# Mutating a nanobody against an enterococcal PTS EIIB domain

A protein surface that places acidic helices beside a patch of tyrosine, proline and leucine poses a mixed problem. A binder must meet the carboxylates with suitable polar partners while fitting nonpolar side chains against their neighbors. The target here, a PTS EIIB type-2 domain-containing protein from Enterococcus, presented such a site to a nanobody. Every structure and outcome below was predicted, not measured.

Target sequence: MGFFQKKKNDASIQADAKPKTSNGKKYLIAVACRAGMGSSTLLHIKVKSVIEENGYPIETIHGNLDVLIGFTGDAFMSMADIAAEPDFQNKPYEVIGIQNIMSKEEIQGKLETFLETMQTK

Starting nanobody: EVQLAESGGGLVEPGGSLRLSCAASGRISDFKRVGWGRQAPGKQRELVATIFKSGVLWYVDSVKGRFTISRDNAKNTVYLQMNSLKPEDTAVYYCNAGGRLDDGTRVDSWGQGTQVTVSS

Co-folded model of the target and the binder:
Amino acid sequence: MGFFQKKKNDASIQADAKPKTSNGKKYLIAVACRAGMGSSTLLHIKVKSVIEENGYPIETIHGNLDVLIGFTGDAFMSMADIAAEPDFQNKPYEVIGIQNIMSKEEIQGKLETFLETMQTK
Amino acid sequence: EVQLAESGGGLVEPGGSLRLSCAASGRISDFKRVGWGRQAPGKQRELVATIFKSGVLWYVDSVKGRFTISRDNAKNTVYLQMNSLKPEDTAVYYCNAGGRLDDGTRVDSWGQGTQVTVSS
């Protein structure tokens, strides 16, 4: 229970403190690409921004494709060409391909489709 | 900034129903999300049900099929219909509105809460 003090700097007081909402029934999405490519970092930054702006119940992890070894989260997200590769079909998690990482609208739409998919399971 | 006021809590037997209401001082259609969280004794607050601005609905797994969130933008009110209540649903229920506004301001506003107690 987040009781009152975050103990950030000891002198930080409760003035505007509100109960923390962090106990997680959040979904987990791995945002990943091939090693040595900067595109997964750019995609990850954009995805986190869309999640924060809309308040989606989604957490992310980020890295190269090795993050999928033993992955027990809910979805893998990557550039569309990587997400379409045969190795990522028929997985126990959802696979989400992003065509244009500069498109907030695409990212938001894909995340909302993912949320709707998870609600039917 | 936005004031949220919950009502409709109470004591109910297992299997019963309650309907929570949340009145808002700001226009709820302007937020990226509106919804409900709850905090059970000894636990951190968890999100329960949300309506995103797009109209997409989200529920935590433990309430799917039993709870229904809705809103009435003309009355500026959010509702949570709670059916088939279980002792595990006992908590203080809070209305919530949030997301990033068009001017970049981050909002995460919570009401004062309404107690729901499910007991046999």
């Amino acid at each position: 229970m987040g009781f009152f003090q975050k103990k950030k700097n000891d002198a930080s007081i409760q003035a505007d403190a509100k109960p923390k909402t962090s106990n997680g029934k959040k979904y987990l999405i791995a945002v990943a690409c091939r090693a040595g490519m900067g595109s997964s970092t750019l995609l990850h930054i954009k995805v986190k921004s869309v999640i924060e702006e809309n308040g989606y119940p989604i957490e992310t992890i980020h890295g190269n494709l090795d993050v999928l070894i033993g992955f027990t989260g809910d979805a893998f997200m990557s550039m569309a060409d990587i997400a379409a590769e045969p190795d990522f079909q028929n997985k126990p998690y959802e696979v989400i391909g992003i065509q244009n990482i500069m498109s907030k609208e695409e990212i938001q739409g894909k995340l909302e489709t993912f949320l709707e998919t998870m609600q039917t399971k | 900034e936005v004031q949220l006021a919950e009502s409709g809590g109470g004591l109910v037997e297992p299997g019963g129903s309650l309907r929570l209401s949340c009145a808002a001082s700001g226009r709820i259609s302007d937020f990226k999300r509106v919804g409900w969280g709850r905090q059970a004794p000894g636990k951190q607050r968890e999100l329960v049900a949300t309506i995103f601005k797009s109209g997409v609905l989200w529920y935590v797994d433990s309430v799917k099929g039993r709870f229904t969130i809705s809103r009435d933008n003309a009355k500026n009110t959010v509702y949570l219909q709670m059916n088939s209540l279980k002792p595990e649903d006992t908590a203080v229920y809070y209305c919530n509105a949030g997301g990033r506004l068009d001017d970049g301001t981050r909002v995460d506003s919570w009401g004062q809460g309404t107690q729901v107690t499910v007991s046999s």

Numbering runs sequentially along each chain and follows no antibody scheme.

In the starting model, the binder's CDR3 arginines, R100 and R106, faced the target's acidic E52 and E53. CDR1 lay against target N54 and G55, while CDR2 covered target Y27, Y56, P57 and the helix from E112 to Q119. Each mutant was compared with the template, meaning the best design so far.

## W58F

The CDR2 mutation W58F came out ahead in the prediction and was carried forward. Tryptophan had hydrogen-bonded to target Y27 and rested against Y27, P57 and Q119. Phenylalanine kept only the packing with Y27 and P57, and as the binder shifted, its F52 left target L115. The hydrogen bond was evidently dispensable, and the smaller ring may have seated better, although the contacts alone did not explain the gain.

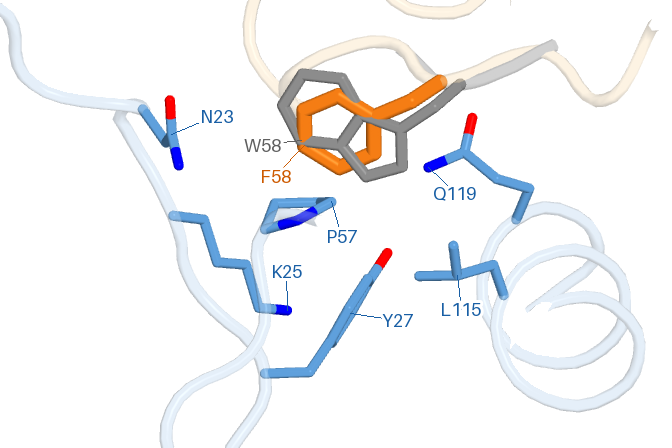
W58F is shown with the old side chain in gray, the new one in orange and target residues, including Y27, P57 and Q119, in blue. Only one of the repeated predictions is pictured each time, with dashes for its possible hydrogen bonds; the description keeps to bonds found in a majority of the models.

## S109G

In CDR3, S109G was computed to be unfavorable. Neither residue touched the target steadily, but the pose moved, and binder R45 lost its hydrogen bonds to target T21 and the backbone of P19. Glycine may have loosened the loop, with effects felt elsewhere.

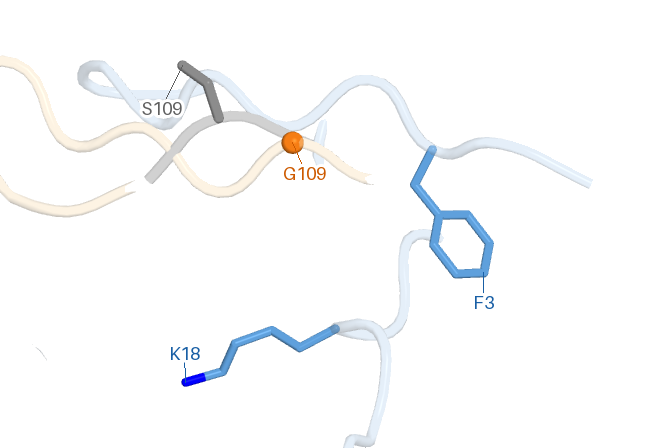
S109G is shown with target F3 and K18.

## Y59P

Y59P was expected to hurt greatly. The backbone of binder Y59 had hydrogen-bonded to target Q119, whereas the mutant could not be placed reliably on the target. Proline lacks an amide hydrogen and restricts backbone geometry, so it plausibly disrupted this stretch of CDR2.

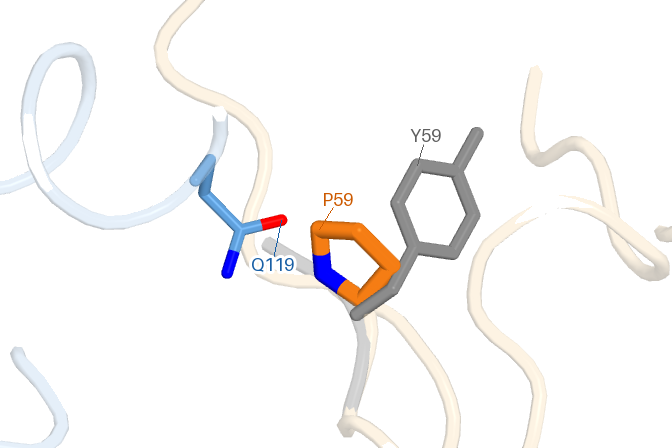
Y59P is laid onto the earlier design's pose beside target Q119.

## L57I

With L57I, the modelled interaction became much weaker. Both isomers only grazed target Q119. The binder moved, its F58 reaching target Q119 and its F52 losing target P57. Branching next to the backbone may have disturbed these neighbors in this template, but the size of the loss was hard to explain.

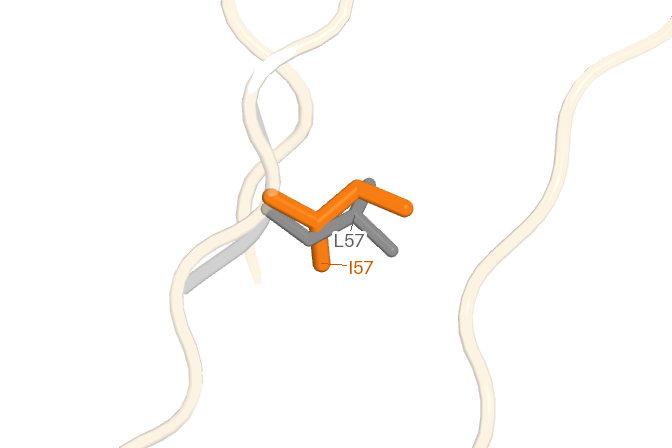
L57I is shown with no target residue near enough to draw.

## R100K

R100K was computed to be favorable, making W58F+R100K the template. In the preceding model, arginine had formed a salt bridge with target E52. Lysine paired with target E53 instead, preserving the packing and backbone-to-backbone hydrogen bond with that residue. Binder R106 also gained a salt bridge to E53. The shorter cation perhaps let CDR3 engage the neighboring glutamates more comfortably.

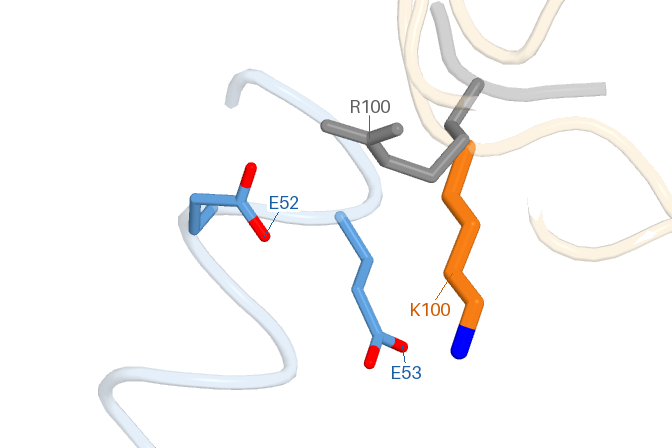
R100K is shown with target E52 and E53.

## R33F

The CDR1 mutation R33F was expected to help, and the template became W58F+R100K+R33F. Both side chains lay against target G55. Glycine leaves its backbone exposed, and a flat, neutral ring may have covered it better than an arginine without a charged partner. The gain came even though binder R45 lost contact with target P19 and binder R106 stopped packing against target E52.

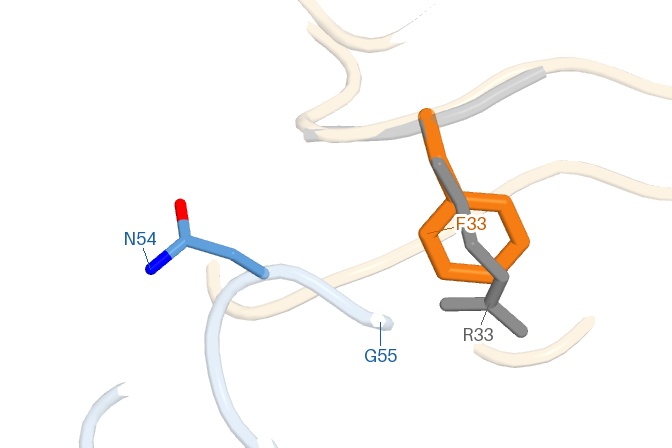
R33F is shown near target N54 and G55, with the old binder laid onto the new pose.

## K32R

K32R left the prediction essentially unchanged and was not kept. Arginine retained lysine's packing against target N54 and added a hydrogen bond to it, while binder K100 came near the similarly charged target K104. These effects may have cancelled, or the new bond may have been worth little in competition with water.

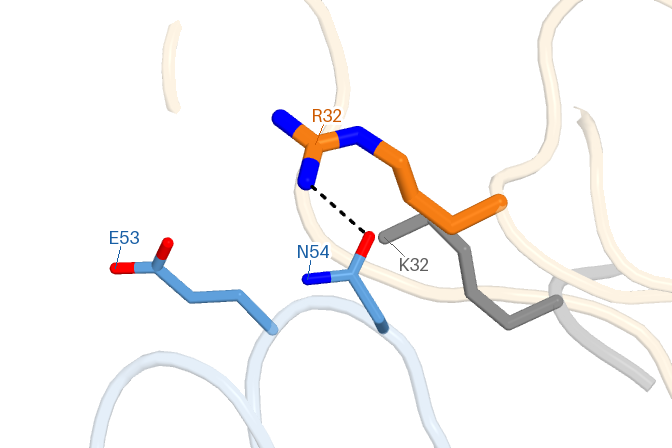
K32R is shown beside target E53 and N54.

## S54D

S54D came out far behind in the prediction. The serine had hydrogen-bonded to target E112. Aspartate found a hydrogen bond with target Q108 but pressed its negative charge against E112. The pose shifted, and binder R106 lost its salt bridge to target E53. Repulsion between carboxylates was the likely cause.

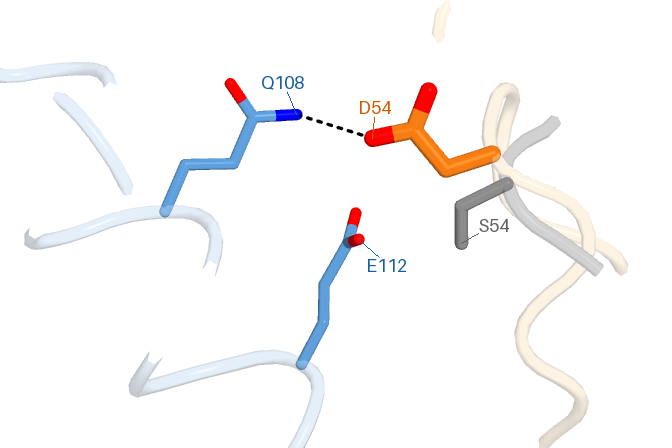
S54D is shown with target Q108 and E112.

## L57I on W58F+R100K+R33F

Made on the newer template, L57I was computed to be about neutral, and leucine stayed. Either residue again just brushed target Q119, but this time the shifted pose gave binder K64 a hydrogen bond to the backbone of target M118. The earlier penalty therefore seemed to depend on the surrounding sequence or pose.

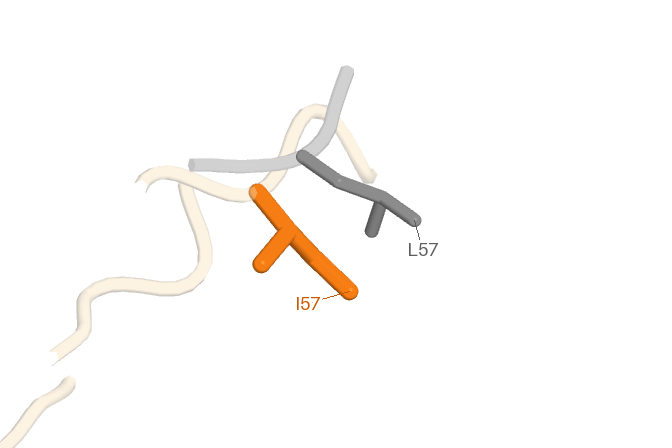
L57I appears without target residues, none being close enough to draw.

## F58V

F58V came out level with the template and was not adopted. Phenylalanine had contacted target Y27 and P57, whereas valine settled against target L115 and Q119. In the altered pose, binder R45 reached target P19 and binder F52 reached target G55. This new packing may have compensated for the missing ring.

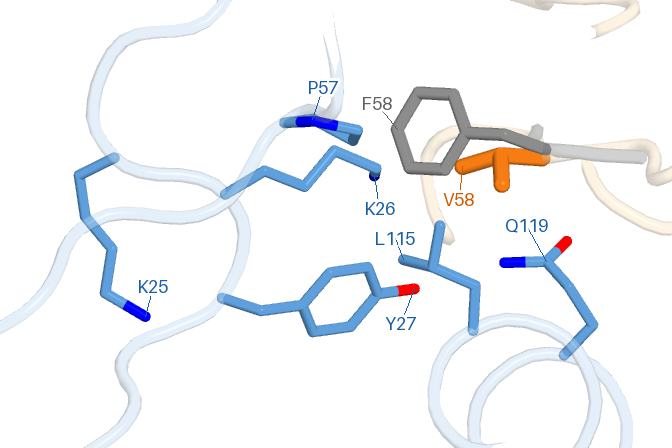
F58V is shown among target residues including Y27, P57, L115 and Q119.

## Y59F

The modelled interaction held steady with Y59F, so tyrosine remained. The backbone hydrogen bond to target Q119 survived a shift in pose, and binder K64 gained a bond to the backbone of target M118. The tyrosine hydroxyl apparently contributed little.

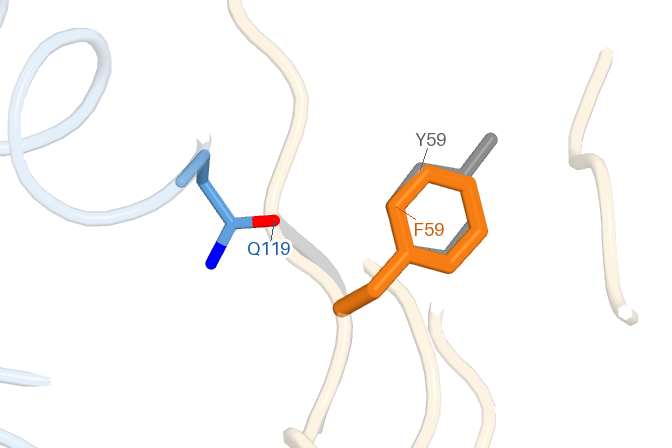
Y59F is shown beside target Q119.

## K32Y

K32Y was computed to be strongly unfavorable. Lysine had leaned on target N54, and tyrosine extended that packing to E53. As the binder moved, its K100 lost both packing and the backbone hydrogen bond with target E53, and its R106 lost the salt bridge to target E52. The bulky ring probably crowded CDR3, something the flexible arginine had avoided.

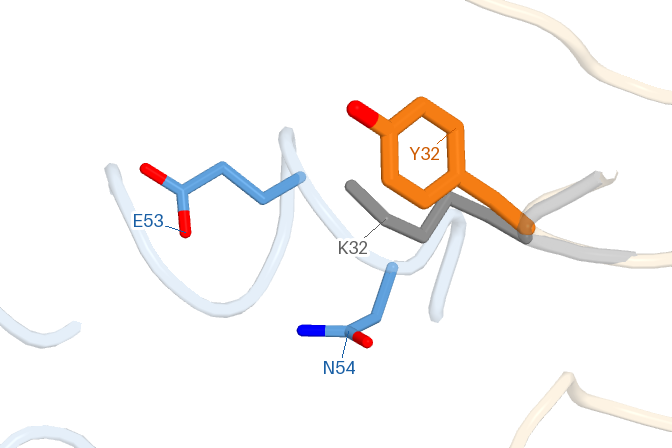
K32Y is shown near target E53 and N54, with the old binder laid onto the new pose.

## Y59D

Y59D weakened the modelled interaction. Aspartate made no lasting target contact, so the backbone hydrogen bond to Q119 disappeared, and binder K64 also left target Q119 in the shifted pose. Together with the phenylalanine and proline mutants, this suggested that an aromatic side chain helped hold the backbone in position.

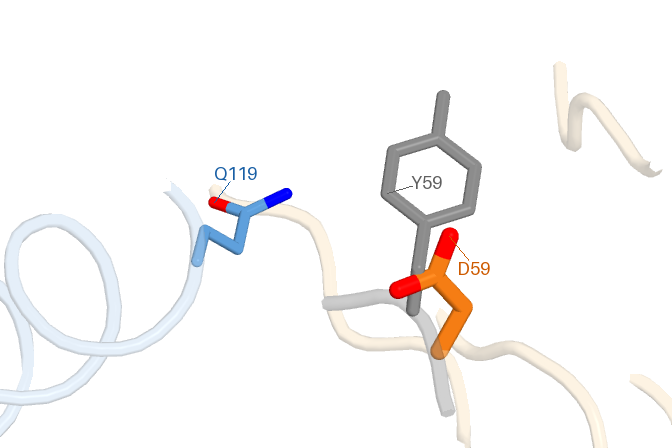
Y59D is shown with target Q119.

## L57P

L57P was expected to hurt. Like leucine, the new proline scarcely met target Q119, although the pose changed and binder R106 gained packing against target E52. These contacts did not account for the loss; proline may have strained the CDR2 backbone.

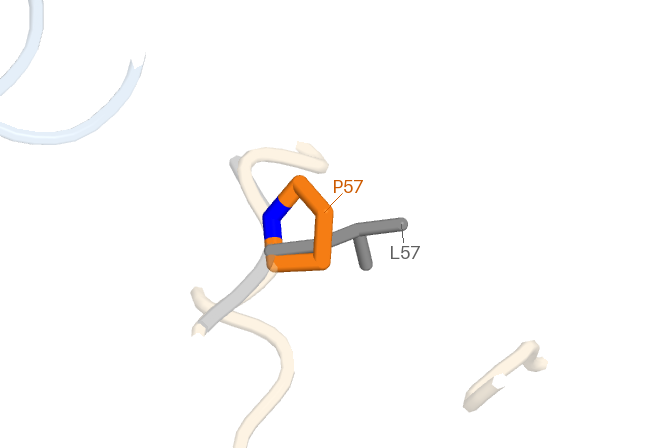
L57P is shown with no target residue within drawing distance.

## F58M

F58M fell behind in the prediction. Methionine kept the contacts with target Y27 and P57 and added L115 and Q119. Elsewhere, binder R106 gained packing against target E52, while binder F52 lost target P57. That loss, or the cost of ordering a flexible chain, may explain why methionine fared worse than the more constrained phenylalanine and valine.

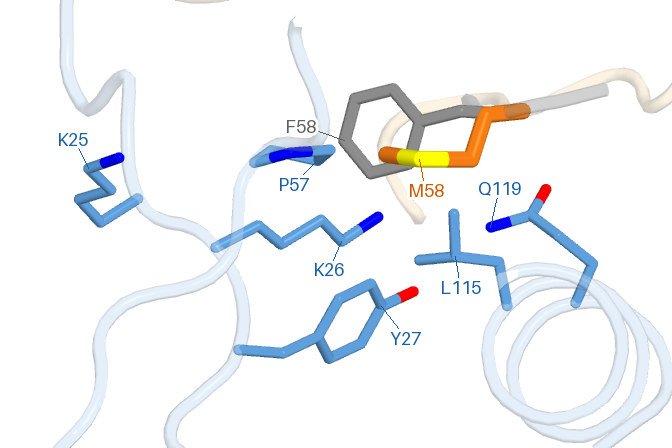
F58M is shown among target residues including Y27, P57, L115 and Q119.

## F52Y

F52Y made no appreciable difference to the prediction and was not retained. Phenylalanine had rested on target Y56 and P57. Tyrosine covered target G55 and Y56 and hydrogen-bonded to the G55 backbone, apparently an even exchange.

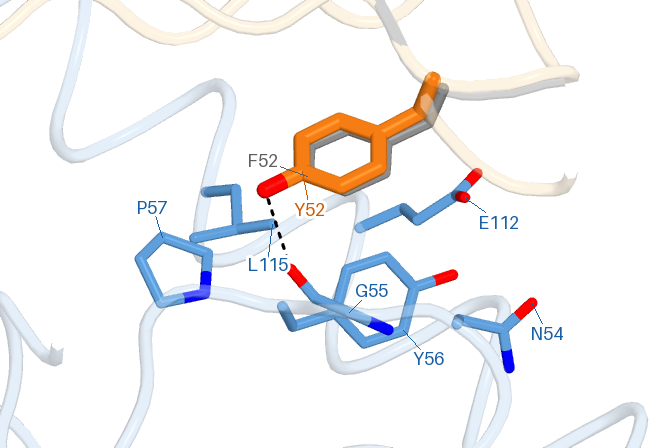
F52Y is shown with target residues including G55, Y56 and P57.

## The final design: W58F+R100K+R33F

The best design overall was W58F+R100K+R33F. It came out far ahead of the starting nanobody in the prediction, with a confidently modelled interface.

Final sequence: EVQLAESGGGLVEPGGSLRLSCAASGRISDFKFVGWGRQAPGKQRELVATIFKSGVLFYVDSVKGRFTISRDNAKNTVYLQMNSLKPEDTAVYYCNAGGKLDDGTRVDSWGQGTQVTVSS

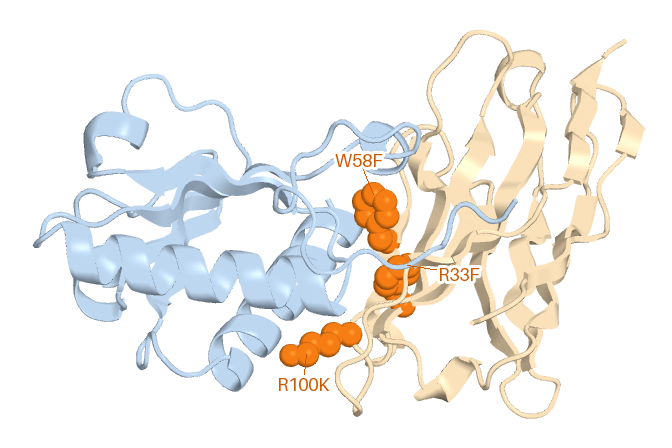
The final complex is shown with the target in pale blue, the binder in pale orange and the side chains changed by W58F+R100K+R33F as orange spheres.

## What this target wants from a binder

The predictions favored cations facing target E52 and E53, with lysine preferred at binder position 100 alongside R106. They also favored neutral rings over target Y27 and the G55 to P57 loop: phenylalanine at binder positions 33 and 58, and phenylalanine or tyrosine at 52. Valine was tolerated at 58, whereas tryptophan and methionine did less well.

Along the target's E112 to Q119 helix, the models favored a neutral hydrogen-bonding serine at binder position 54 and an aromatic residue at 59, whose backbone met Q119. Near target N54, binder position 32 accepted lysine or arginine. Binder V56 and framework residues Q44, R45, L47 and K64 completed the interface, but like R106 they were never varied.

The changes to avoid, by these predictions, were an acid at binder position 54 or 59, tyrosine at 32, proline at 57 or 59, and glycine at 109. Isoleucine at 57 was neutral at best. Added contacts were no guarantee of a stronger modelled interaction, particularly when they displaced existing ones.